The target was small ribosomal subunit protein uS17 from the Parcubacteria group.

Target sequence: MEKTTRSQSFVGVVVKTAMKDTATVRVDRFVKNAKYKKYFVRSKKHLAHDPGNTAQVGDTVTIVSTRPISKLKHFKIVSRGDSSPRGVSSAIVE

Starting minibinder sequence: GPGEEDEEAAARLNRLLARVFRRFPEHERRLRAYVDAGEEESPDFLRLWAMVLRLAKEEEAAQ

All structures and outcomes here came from computational prediction, and none was measured in an experiment.

## Mutant 1: E5Q

E5, in the binder's first helix, formed a salt bridge with target K45. Replacing it with glutamine left predicted binding about the same. Q5 only grazed the lysine, which suggested that this charge pair contributed little. The starting sequence remained the working design.

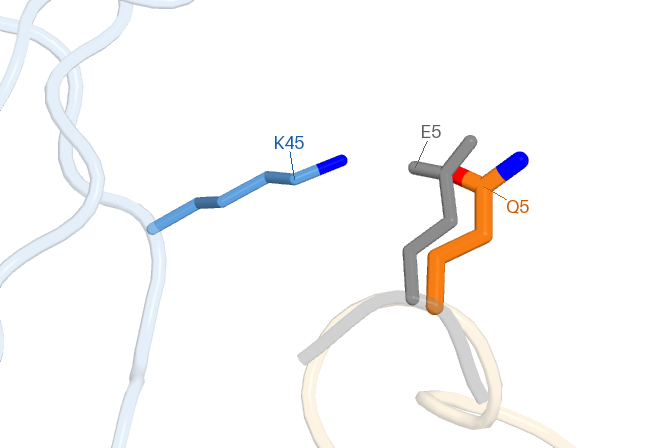
E5Q beside target K45, with the old side chain in gray, the new one in orange and the target in blue. These views use one predicted model apiece and draw its polar contacts as dashes; the discussion ignores those that don't recur across predictions.

## Mutant 2: P2A and N14G

Both mutations lay in helix 1, where P2 had no steady target contact and N14 rested against target V41 and hydrogen-bonded to its backbone. The pair made no appreciable difference to predicted binding and was not kept. Neither new residue held a target contact, and binder W49 lost touch with V41. Binder A10 now met V41, however, and binder V35 reached target K32, which may have offset the missing hydrogen bond.

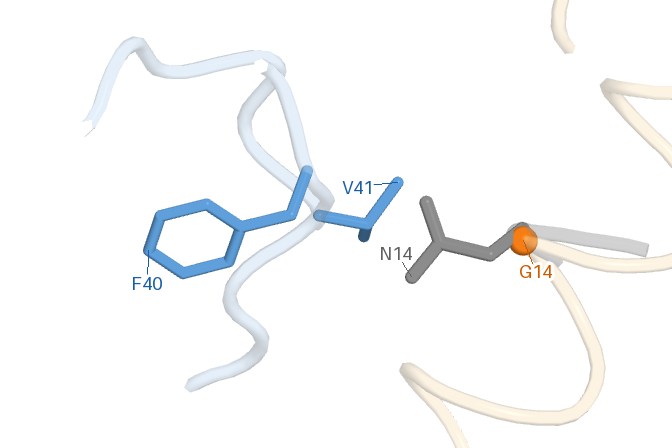
N14G beside target F40 and V41.

## Mutant 3: L31F

L31, in binder helix 2, lay against the ring of target F30. A phenylalanine here was predicted to weaken binding, so the leucine stayed. F31 still touched F30, but the binder shifted. Its R32 left F30, its E5 traded target K45 for R42 and K44, and its E4 gained a backbone hydrogen bond with K45. The larger, stiffer side chain probably could not fit without disturbing its neighbours.

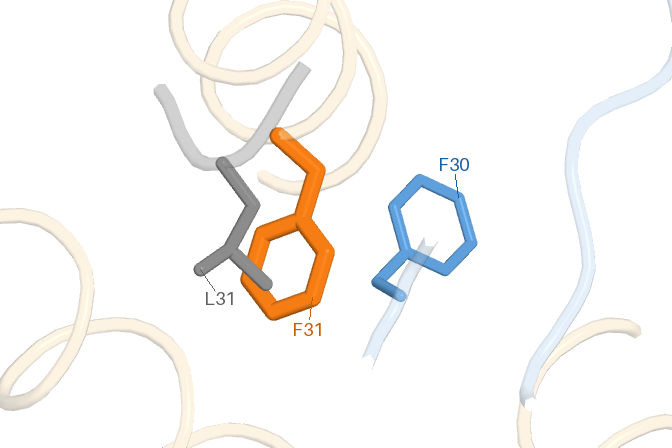
L31F beside target F30.

## Mutant 4: A50I

This mutation enlarged a helix 3 alanine that touched target V11. The mutant was neither a better nor a poorer predicted binder, and it was set aside. I50 touched the same valine and found no new partner, so there seemed to be room for extra hydrophobic bulk but little reward for it.

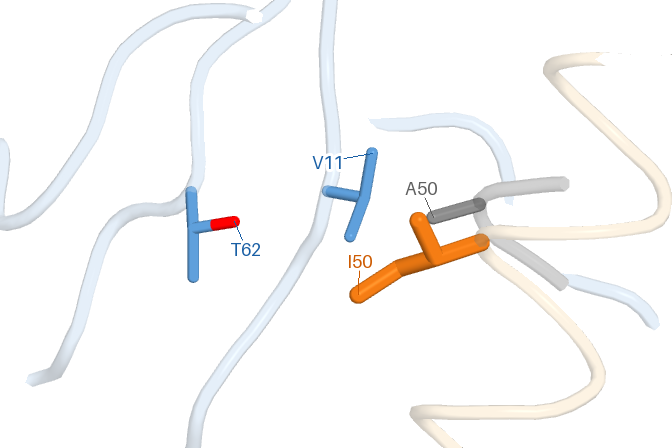
A50I beside target V11 and T62.

## Mutant 5: L31I

Binder L31, in contact with target F30, was exchanged for its isomer isoleucine. Predicted binding held level, and the working design was unchanged. I31 kept the F30 contact, although binder W49 lost its contact with target R29. Together with L31F, this suggested that the site accepted a leucine-sized aliphatic group more readily than an aromatic ring.

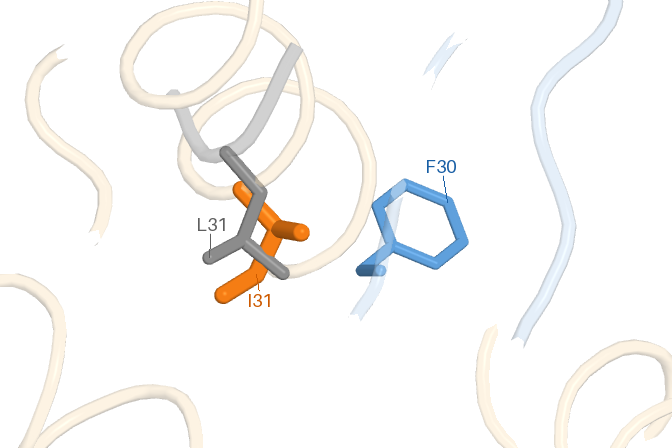
L31I beside target F30.

## Mutant 6: W49M and M51R

In helix 3, W49 spread across target D28, R29, F30 and V41 and hydrogen-bonded to the D28 backbone, while M51 had no lasting contact with the target. Together the two mutations were predicted to boost binding, and this mutant became the working design.

M49 kept only the side-by-side contacts with D28 and F30, and R51 found no steady partner. The binder also moved. Its G3 and E4 made backbone hydrogen bonds with target K45 and its P2 met target L72, while its E5 switched salt bridges from K45 to target R42 and K44. Binder A9 left target R26, and binder E41 lost its hydrogen bond to target Q8. A slimmer, more flexible side chain at 49 may have let the helices settle more comfortably, but neither mutation was tested alone, so the gain belonged to the pair.

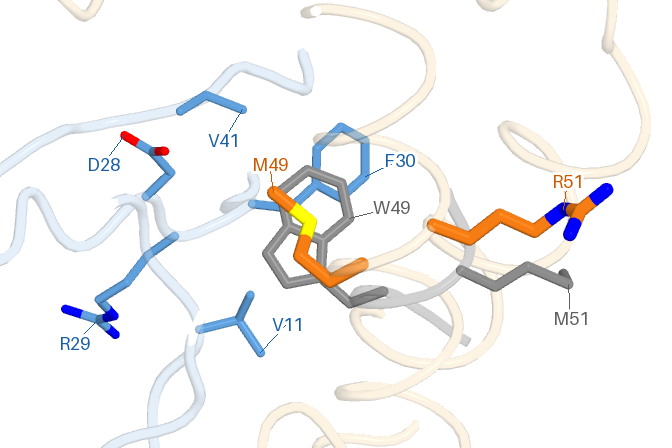
W49M and M51R, shown with target V11, D28, R29, F30 and V41.

## Mutant 7: E5Q and R32M

Binder E5 now paired with target R42 and K44, and R32 in helix 2 leaned on the rings of target F30 and Y39. Removing both charges was predicted to diminish binding sharply, and the mutant was dropped. It could not be placed reliably on the target, leaving no new contacts to interpret. The earlier tolerance of E5Q cast suspicion on R32M, but E5 had changed partners since then, so either mutation could have contributed.

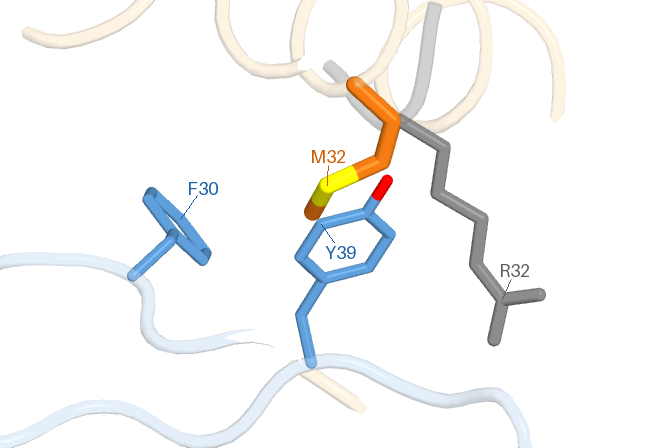
R32M beside target F30 and Y39.

## Mutant 8: R32K

Here the binder arginine lying against target F30 and Y39 became a lysine. The exchange had little effect on predicted binding and was not carried forward. The lysine touched both rings, as the arginine had. A long aliphatic stem ending in a positive charge appeared sufficient, with no special need for the guanidinium group.

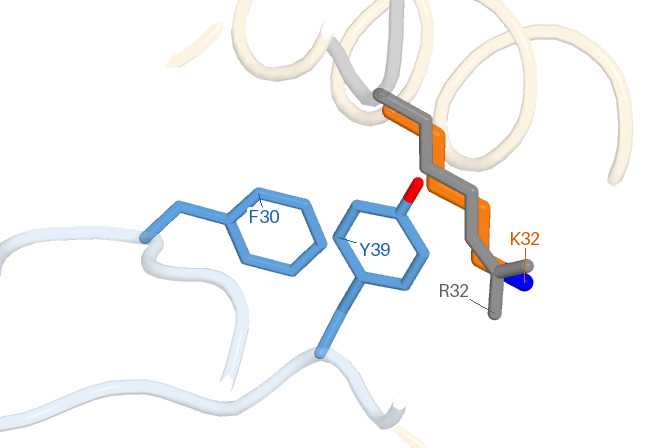
R32K beside target F30 and Y39.

## Mutant 9: M49G

M49G removed the helix 3 side chain that sat against target D28 and F30. The result was a far poorer predicted binder, and the methionine was retained. No dependable binding arrangement emerged. Glycine probably left a hollow where methionine or tryptophan had covered the target, and its flexibility may also have loosened the helix.

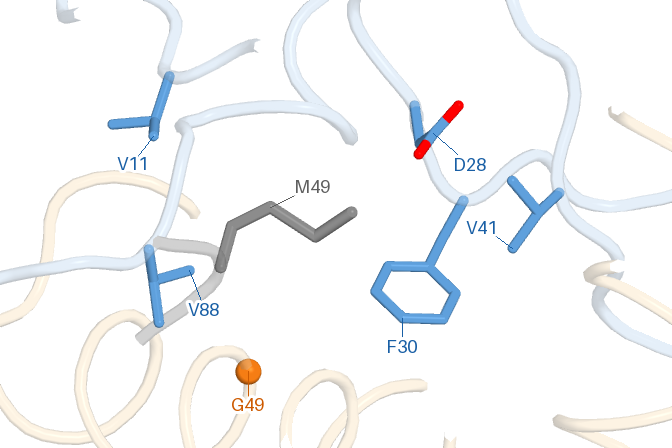
M49G, shown with target V11, D28, F30, V41 and V88.

## Mutant 10: A10Q and D36W

A10 in helix 1 touched target R42. D36 in helix 2 formed a salt bridge with target K32 and both touched and hydrogen-bonded to target Y39. The double mutation was predicted to weaken binding greatly and was discarded, with the binder's position left uncertain. Tryptophan could not have reproduced the aspartate's charge pairing, and glutamine may have crowded the space around the alanine, but the two effects were not separated.

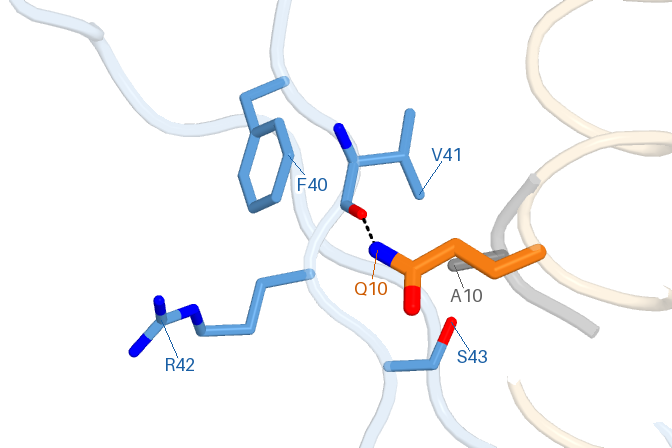
A10Q beside target F40, V41, R42 and S43.

## Mutant 11: E4T and F45V

The backbone of binder E4, in helix 1, hydrogen-bonded to that of target K45, while binder F45, in helix 3, just brushed target F30. Changing both gave a much poorer predicted binder, which was not kept.

Neither T4 nor V45 held a target contact. The binder shifted so that its V35 and E40 met target V31, while its N-terminal end lost links to target R42, K45 and L72. Although F45 hardly reached the target, its ring may have supported the binder's own core. An effect of threonine, a weaker helix former than glutamate, could not be excluded.

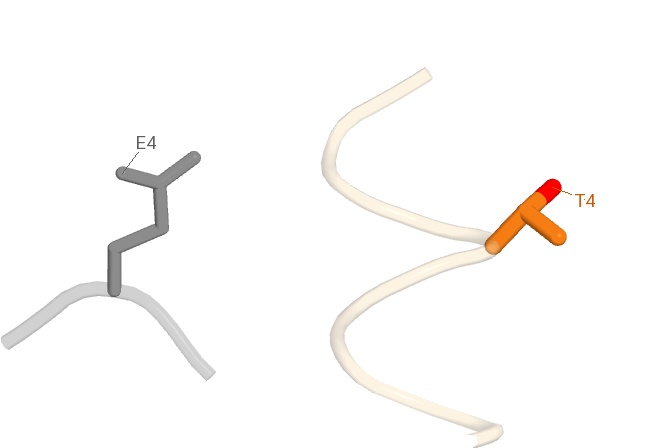
E4T, with the old binder laid onto the new pose and no target residue close enough to draw.

## Mutant 12: K57Q

K57, late in helix 3, donated a hydrogen bond to the backbone of target G58. Glutamine in its place was predicted to strengthen binding and joined the working design. Q57 kept that hydrogen bond, so the contact did not require a charge. Elsewhere, binder E5 regained its salt bridge with target K45, while binder P2 left target L72 and the backbone bonds from binder G3 and E4 to K45 disappeared. A neutral amide may have suited the site better, though the contacts did not clearly explain the gain.

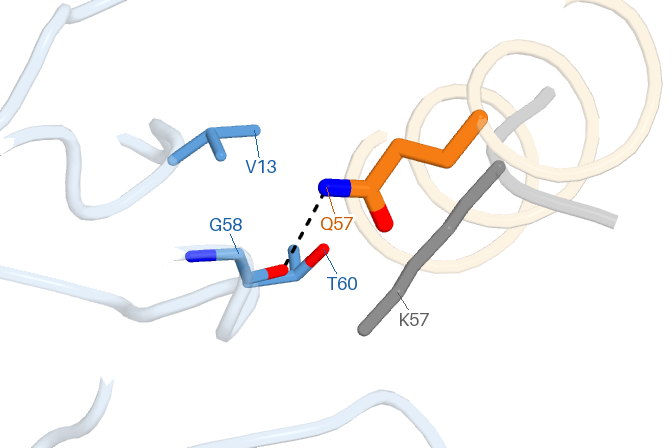
K57Q beside target V13, G58 and T60.

## Mutant 13: L31F and E39V

This mutant combined a change at binder L31, which touched target F30, with one at E39, a binder loop residue without a steady target partner. The combination was predicted to diminish binding severely, and the working design stood. No reliable placement was found. L31F had already been unfavourable alone and was a plausible contributor, but the larger loss could have reflected either the loop valine or the mutations adopted in between.

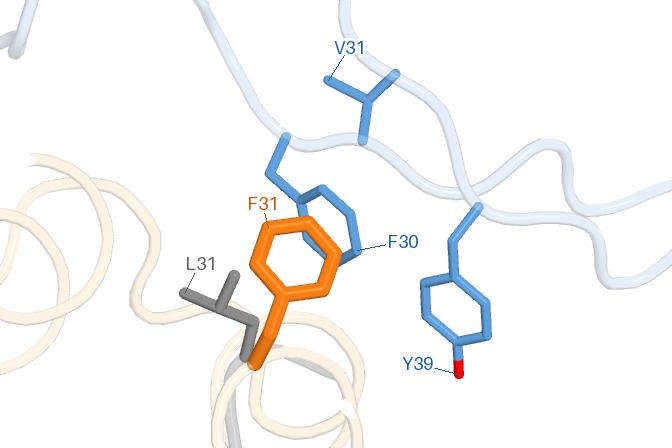
L31F with target F30, V31 and Y39, the mutant laid onto the earlier design's pose.

## Mutant 14: D6E and N14V

In helix 1, D6 lightly contacted target S43, K44 and K45, and N14 lay against target F40 and V41, hydrogen-bonding to the V41 backbone. With both replaced, the design was a far poorer predicted binder and was abandoned. Its contacts were too uncertain to read. Losing the asparagine's hydrogen bond seemed an insufficient explanation, because the mutant carrying N14G had tolerated that. The branched valine may have fitted badly against the target strand, or the longer glutamate may have disturbed the approach of helix 1.

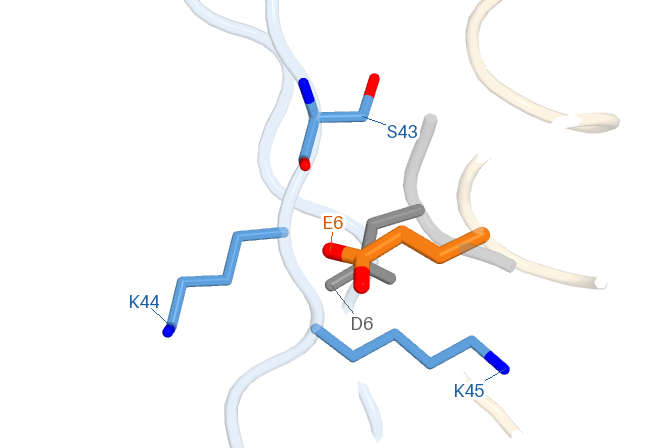
D6E with target S43, K44 and K45, the mutant laid onto the earlier design's pose.

## Mutant 15: E41Q

Binder E41, in the loop between helices 2 and 3, rested against target Q8. Converting its acid to an amide was predicted to boost binding, and the mutation entered the working design. Q41 touched both Q8 and S9 of the target and hydrogen-bonded to the S9 backbone. Unlike a charged glutamate, glutamine can donate a hydrogen bond, which probably made it a better match for this strand.

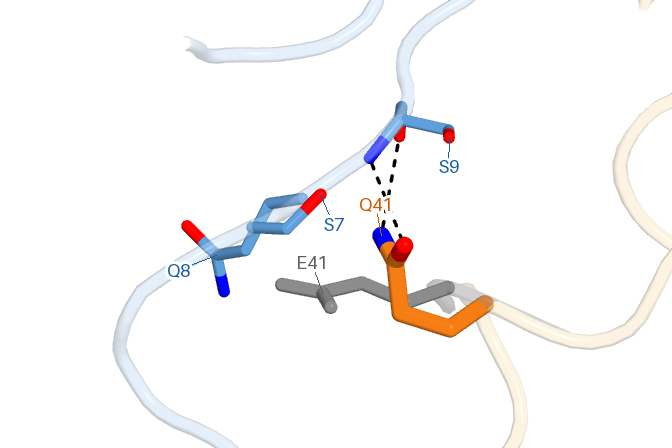
E41Q beside target S7, Q8 and S9.

## Mutant 16: Q57Y

Tyrosine replaced the helix 3 glutamine that hydrogen-bonded to the backbone of target G58. This was predicted to weaken binding, so Q57 stayed. Y57 lay against target V13 and hydrogen-bonded to target R26 and D28, and binder A9 regained contact with R26. However, the G58 bond was gone, and binder L53 no longer met target G12. The ring's new contacts apparently did not repay the loss of that close fit.

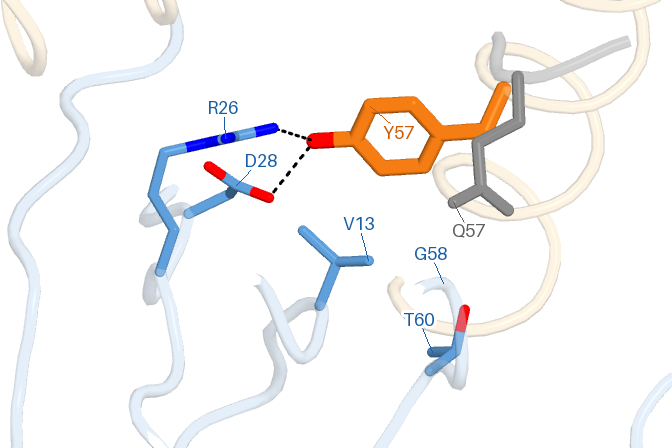
Q57Y, shown with target V13, R26, D28, G58 and T60.

## The resulting design

The best design overall was mutant 15, which carried E41Q, W49M, M51R and K57Q. It was a far better predicted binder than the starting sequence, and its interface was modelled with confidence.

Final sequence: GPGEEDEEAAARLNRLLARVFRRFPEHERRLRAYVDAGEEQSPDFLRLMARVLRLAQEEEAAQ

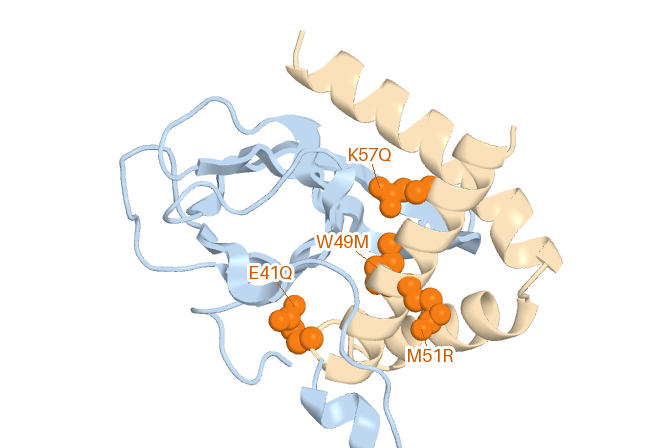
The whole final complex, with the target in pale blue, the binder in pale orange and the side chains that differ from the start as orange spheres.

## What the predictions favoured

The modelled interface rested on largely hydrophobic cover of the target's strands. Binder F21, L31, V35 and M49 surrounded target F30, binder L13 and L17 covered target V41, and binder L46, M49 and L53 covered target V11. The predictions favoured leucine or isoleucine at binder position 31 and a substantial side chain at 49, where methionine did best in company with R51. Arginine or lysine served at 32, against target F30 and Y39.

Around this centre, the predictions favoured glutamines at binder positions 41 and 57, hydrogen-bonded to the backbone of target S9 and G58. Binder D36 also paired with target K32 and Y39, and binder R54 with target D82, although neither was tested alone. The salt bridge from binder E5 and extra bulk at 50 counted for little in the starting design.

The clearest substitutions to avoid were phenylalanine at 31, glycine at 49 and tyrosine at 57. The predictions also strongly disfavoured E5Q with R32M, A10Q with D36W, E4T with F45V, L31F with E39V, and D6E with N14V, without showing how the loss was divided within each pair.